Substitutions in a minibinder against a Kitasatospora DUF503 protein

The target is a DUF503 domain-containing protein from Kitasatospora, and the sequence may cover just one domain of it.

Target sequence: MNARYVVAVQLTGPPARDRNPHPATVVDLLWAHATTADRLDHVRAPALVTADELELVVLLRAESASDAARTAEGLFSRATRSPALSGWHTAALSVLPLATLDS

Starting minibinder: SEEIERAFEESFERAARAFLRFNRELRAFEEGGEDALEELLEAERAFMRNKREFERRLRAYLEDQERRRRQ

Backbone model:
């Protein structure tokens, strides 16, 4: 039985870059590295890159908040191995529990 | 339906933005102390409103998917 979780992920990149990856490119990379086991439903990059930071939010199904965090960490770890994200890595991760969908 | 999907997508975007803002304001409050409290409380209220709206839209989206599957 899976619940849905929103996971916010902050990526930190190398300092003093001329060009940062476009958020849409990062979203595409996340989908490219996602597996069916990740149960990834949605990805958004609503916070634009400022200096060496990029924030993304994913919606996924998981057995618990801990499982959601672990899944997101794995997905982002795989995606940041791409040359397009050379030097970028996960700096912080926050899981937002959603109410059981009773409304 | 396309309208239900659009509402779901838009509410997710708004909830995501509000969640990130709330996290930033919480960090600012923890570092800067009481001077940032009003901004944190405003960010929290906005976040909770958007989270509740997203939860409603997610439910509608899931119900719509179920109805379409049964057709």
């Amino acid at each position: 039985m899976n619940a849905r979780y929103v996971v916010a992920v902050q990526l930190t990149g190398p300092p003093a870059r001329d060009r940062n990856p476009h958020p849409a490119t990062v979203v595409d990379l996340l989908w490219a590295h996602a597996t069916t086991a990740d149960r990834l439903d949605h990805v958004r990059a609503p916070a634009l890159v400022t200096a060496d930071e990029l924030e993304l939010v994913v919606l996924l199904r998981a057995e618990s908040a801990s499982d959601a965090a672990r899944t997101a960490e794995g997905l982002f770890s795989r995606a940041t191995r791409s040359p397009a994200l050379s030097g970028w890595h996960t700096a912080a991760l926050s899981v937002l529990p959603l109410a059981t969908l009773d409304s | 339906s396309e309208e239900i999907e659009r509402a779901f997508e838009e509410s997710f975007e708004r909830a995501a933005r509000a969640f990130l803002r709330f996290n930033r304001e919480l960090r600012a409050f923890e570092e800067g102390g009481e001077d940032a409290l009003e901004e944190l409380l405003e960010a929290e209220r906005a976040f909770m409103r958007n989270k509740r709206e997203f939860e409603r839209r997610l439910r509608a989206y899931l119900e719509d998917q179920e109805r379409r599957r049964r057709q």

All structures and binding outcomes here are computed, and none has been checked by experiment.

What does L62G do to the starting design? Computed binding goes down. In the binder's second helix, L62 rests against the target's R4, and with glycine there the complex can no longer be modelled with confidence. Glycine has no side chain to cover R4 and tends to loosen helices, so either effect could be responsible. The starting design remains the incumbent, the best so far.

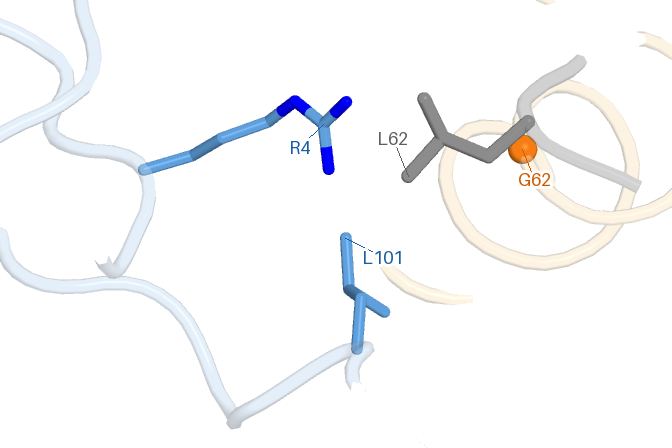
L62G near target R4 and L101, with the old side chain in gray, the new one in orange and the target's residues in blue. Dashes in these pictures mark polar contacts in a single prediction; the discussion ignores those that don't recur across predictions.

How does E13W, in the first helix, fare? It is disfavored by the calculation. The binder's E13 forms a salt bridge with target R44, while the tryptophan mutant has no reliably predicted placement. The large, rigid ring may be hard to fit here, though an uncertain structure cannot show that. The incumbent stays.

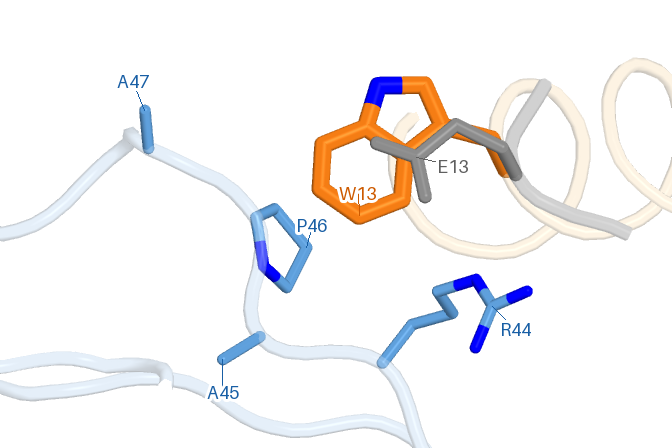
E13W with target R44, A45, P46 and A47.

What follows from Y61R, in the second helix? This mutant is predicted to bind much more tightly. The tyrosine has no lasting contact with the target, whereas arginine forms a salt bridge with target D41. A long, positive side chain reaching a previously unpaired acid is the likely source of the gain. Y61R is carried forward in the new incumbent.

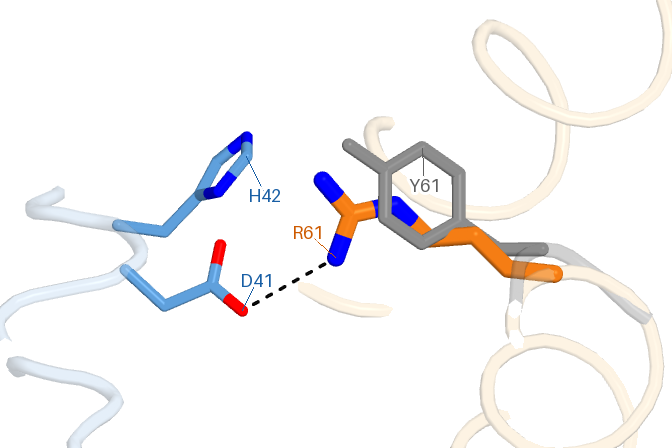
Y61R beside target D41 and H42.

What happens with L40F and R61H together? The pair is expected to reduce affinity. Binder position 40, in the second helix, stays clear of the target with either residue. Histidine at 61, shorter than arginine and mostly uncharged, loses the bridge to target D41, and the binder's F12 also loses touch with target V6. The missing bridge is a plausible cause, although L40F is not tested separately. Neither is kept.

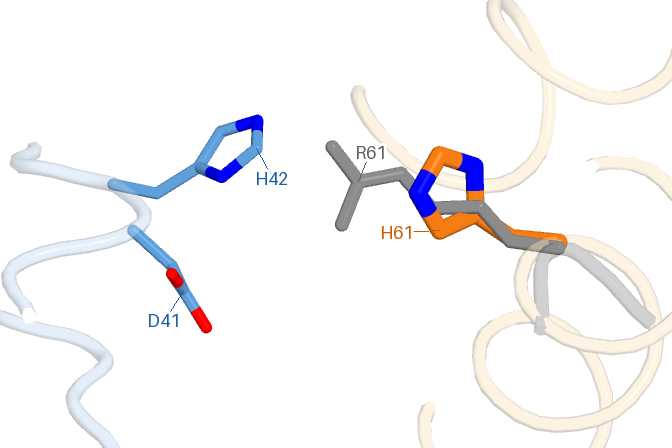
R61H beside target D41 and H42.

How do S11A and A15L, both in the first helix, compare with the incumbent? Computed binding goes up. Position 11 makes no regular contact before or after, but leucine at 15 reaches target L96, which alanine does not. The added hydrophobic contact may help, as may alanine's greater tendency than serine to form a helix, and the credit cannot be divided. Both substitutions join the incumbent.

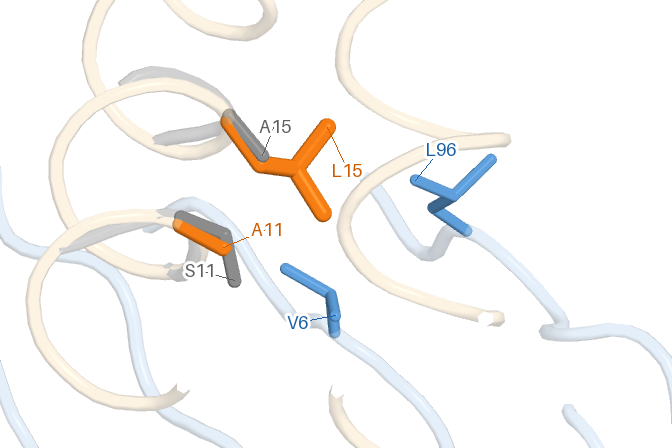
A15L and S11A with target V6 and L96.

What is the effect of F12Y with R24L? The mutant is far inferior by the score. In the first helix, F12 lies across the target's strands, touching V6, H42, R44, V57, V58 and L59. Tyrosine makes hydrogen bonds to the backbone of target H42, V57 and L59, but gives up the nonpolar contacts with V6, V58 and L59. Further along the helix, leucine at 24 loses the salt bridge to target E55.

Elsewhere, binder E9 gains a hydrogen bond to target H42, while binder F8 leaves target L59 and binder R17 and L20 leave target P46. This suggests that fitting a hydroxyl into a snug site shifts the helix, though R24L may contribute. The incumbent is unchanged.

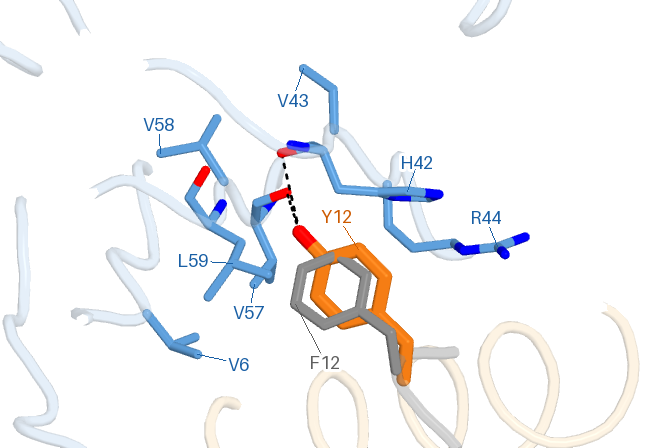
F12Y among target V6, H42, V43, R44, V57, V58 and L59.

What about R17L and N23Y, also in the first helix? Together they are expected to reduce affinity sharply. Binder R17 lies against the target's loop residue P46 and donates a hydrogen bond to its backbone, and leucine retains only the nonpolar contact. Binder N23 grazes target A8 and S94, while tyrosine grazes A92 and S94. The lost hydrogen bond or the extra bulk could matter, but these modest changes do not fully explain so large a drop. Both are discarded.

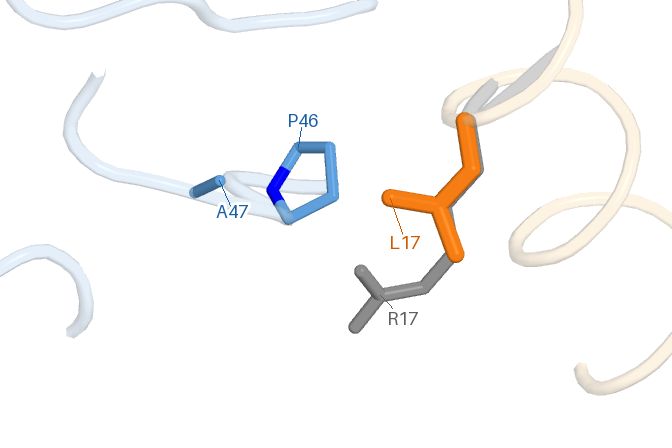
R17L next to target P46 and A47.

Does shortening an acid in the first helix, with E9D, make a difference? Computed binding stays about level. In the incumbent, E9 only brushes target H42 and R44, whereas aspartate forms a hydrogen bond with H42 and a salt bridge with R44. Such polar contacts may barely repay the cost of displacing water. The substitution is not adopted.

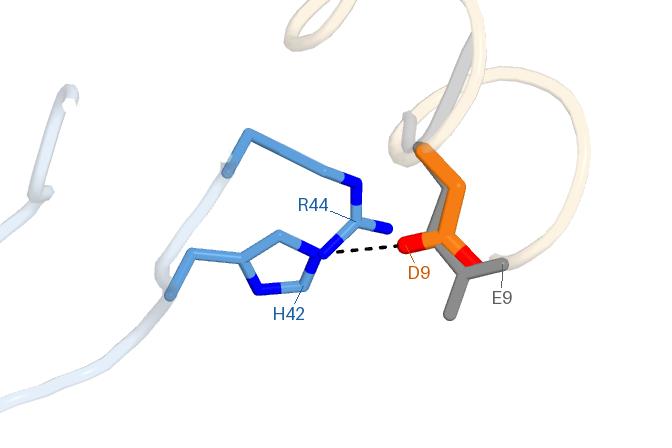
E9D with target H42 and R44.

And if E9D comes with Q65R and R68E? The score is again essentially unchanged. Binder D9 makes its hydrogen bond to target H42, this time without the bridge to R44. Positions 65 and 68, near the end of the second helix, have no persistent target contact before or after, which may be why changing their charges shows no effect. The incumbent holds.

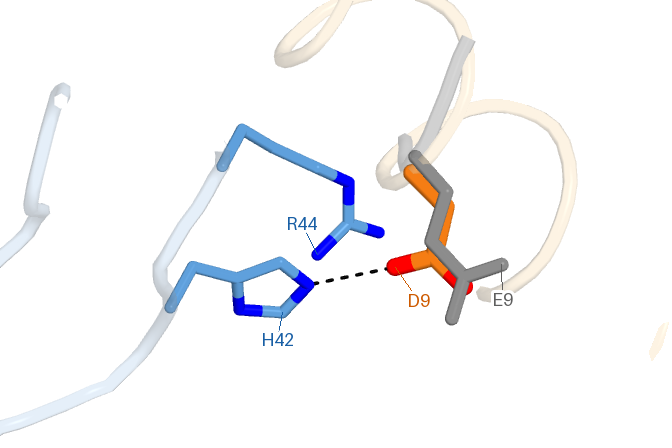
E9D, from the mutant also carrying Q65R and R68E, with target H42 and R44.

Where do E13M and R27A lead? The mutant is predicted to bind about as tightly as the incumbent. Methionine at 13 gives up the salt bridge and lies along target R44 and P46, while binder E9 takes over the pairing with R44. Alanine at 27, in the first helix, loses only arginine's glancing contact with target Q10 and E55. Neither substitution is carried forward.

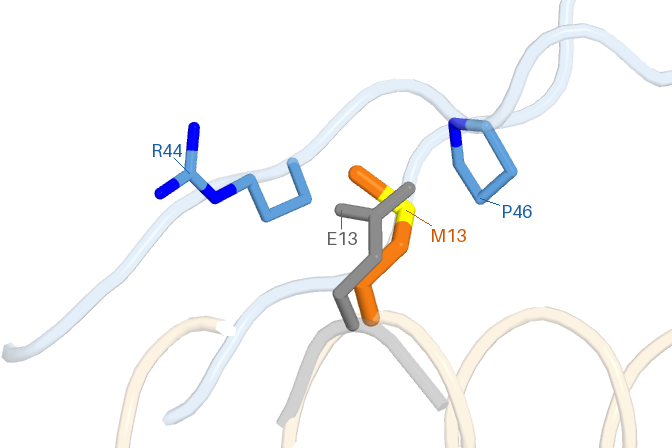
E13M with target R44 and P46.

What does E13M do alone? The calculation has no clear preference. Binder M13 again rests on target R44 and P46, and binder E9 again bridges to R44. The salt bridge from position 13 therefore seems replaceable, and the trouble with tryptophan is more likely its shape than the lost charge. The incumbent stays.

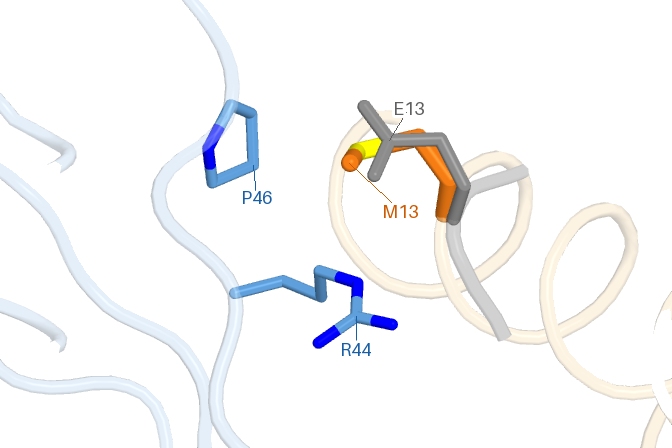
E13M as a single substitution, with target R44 and P46.

How does the combination of E9Y, R24Y and E55K perform? Computed binding falls steeply. Tyrosine at 9 leans on target H42 but has no negative charge to offer R44, and binder F8 loses its contact with H42. Tyrosine at 24 gives up the bridge to target E55. In the second helix, the binder's own E55 touches target L98 and A99 and accepts a hydrogen bond from the A99 backbone. Lysine cannot accept that bond and keeps only the L98 contact. The losses may add up, but none can be singled out, and all three substitutions are dropped.

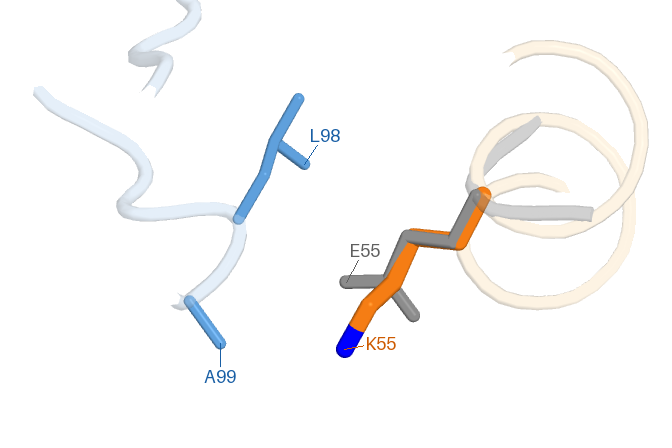
The binder's E55K beside target L98 and A99.

Does R27H matter? It leaves predicted affinity about where it is. Binder R27 just skims target Q10 and E55, and histidine makes no sustained contact. As with alanine, losing this marginal contact appears to cost little. The incumbent is retained.

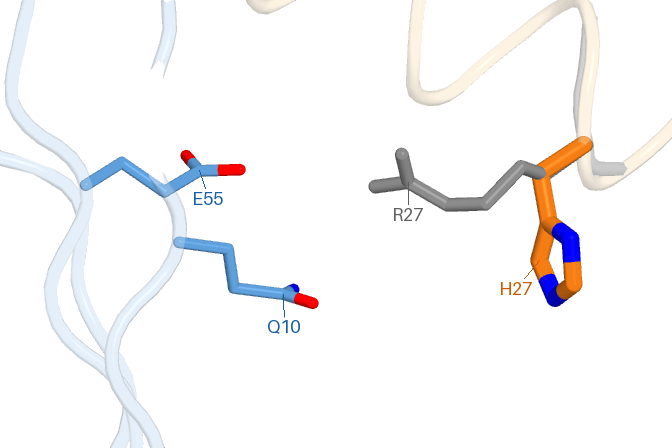
R27H near target Q10 and E55.

What comes of E9D, E13M and F47L together? This mutant is favored by the calculation. Binder D9 bonds to target H42 and bridges to R44, while M13 covers R44 and P46. In the second helix, leucine at 47 touches target L96 just as phenylalanine does. New contacts also appear between binder A16 and target P46, binder F19 and target V95, and binder K51 and target L98, suggesting a closer overall fit. Since E9D and E13M are each neutral alone, the gain could come from their pairing, from F47L or from all three. All three enter the incumbent.

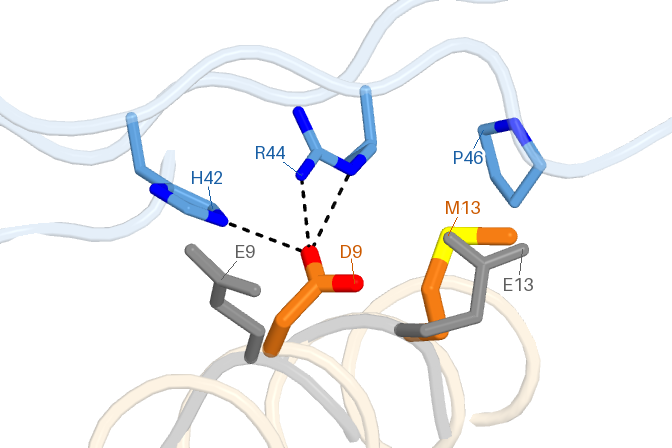
E13M and E9D with target H42, R44 and P46.

What results from A16F with F19Y, in the first helix? The mutant is predicted to bind far more weakly. Binder A16 sits against target P46 and V57, and phenylalanine extends to E55 and L56 as well. Tyrosine at 19 keeps most of F19's nonpolar contacts and adds hydrogen bonds to target S94 and the backbone of V95 and L96. However, binder L20 comes away from target P46 and V57. The added bulk may prop the helix off the surface, and the buried hydroxyl may be costly despite its bonds. The incumbent stands.

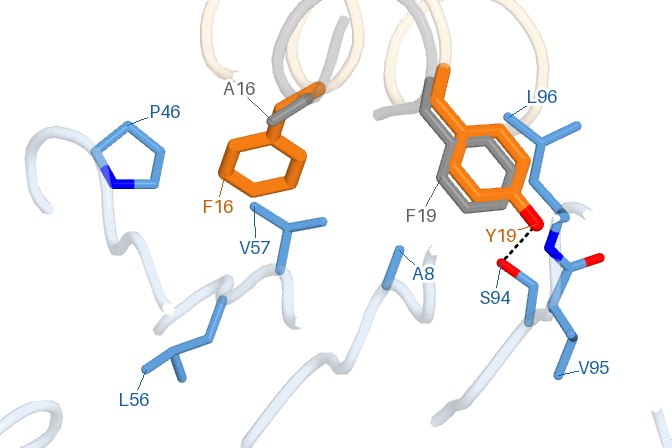
F19Y and A16F with target A8, P46, L56, V57, S94, V95 and L96.

How do L15A, R24M and L62H fare as a set? Computed binding hardly moves. Alanine at 15 loses target L96, methionine at 24 loses the bridge to target E55, and histidine at 62 keeps target L101 but loses R4. Unless hidden gains offset the losses, none of these lost contacts is essential. That casts doubt on L15 as the source of the earlier gain, and on the R24 bridge as the main cause of the earlier steep drops. It also suggests that glycine at 62 costs more than the R4 contact. None is kept.

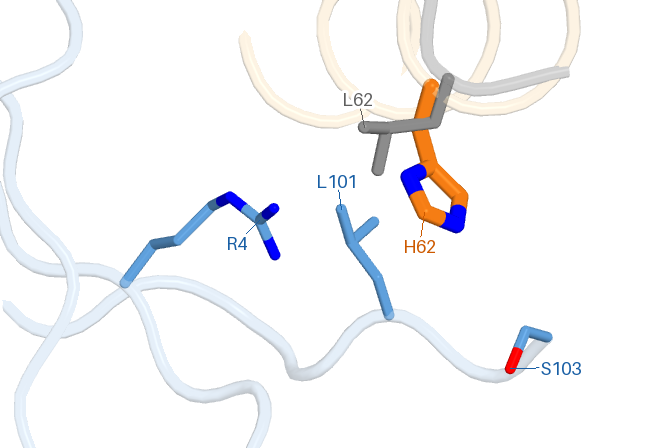
L62H near target R4, L101 and S103.

The best design overall carries E9D, S11A, E13M, A15L, F47L and Y61R. It is far superior to the start by the score, and its interface is modelled with confidence.

Final sequence: SEEIERAFDEAFMRLARAFLRFNRELRAFEEGGEDALEELLEAERALMRNKREFERRLRARLEDQERRRRQ

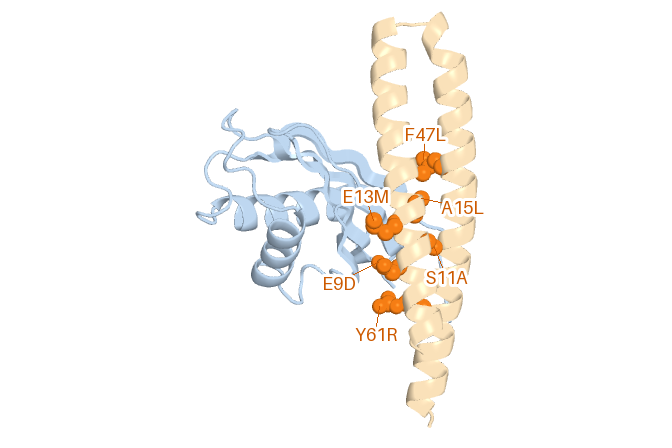
The final complex, with the target in pale blue, the binder in pale orange and side chains that differ from the start as orange spheres.

For this target, the predictions favor a close-fitting nonpolar face laid over its strands. Binder F8, F12, A16, F19 and L20 cover a patch that includes target V6, H42, V57, L59 and L96. Binder L15, L47, K51, F54, L58 and L62 extend the coverage over target L59, L96, L98, L101 and R4. Phenylalanine at 12 and 19 and a small residue at 16 look safest, since mutants with tyrosine or extra bulk there fare much worse despite new hydrogen bonds, though each carries two substitutions.

Around that face, the clearest predicted benefit comes from arginine at binder position 61, paired with target D41. Aspartate at 9 and flexible methionine at 13 suit target H42, R44 and P46, and are favored in combination with leucine at 47. Binder R17, N23 and E55, near target P46, S94 and A99 respectively, are worth keeping, though the evidence comes from combined substitutions. Positions 24, 27, 65 and 68 appear more forgiving, while the calculation disfavors tryptophan at 13 and glycine at 62.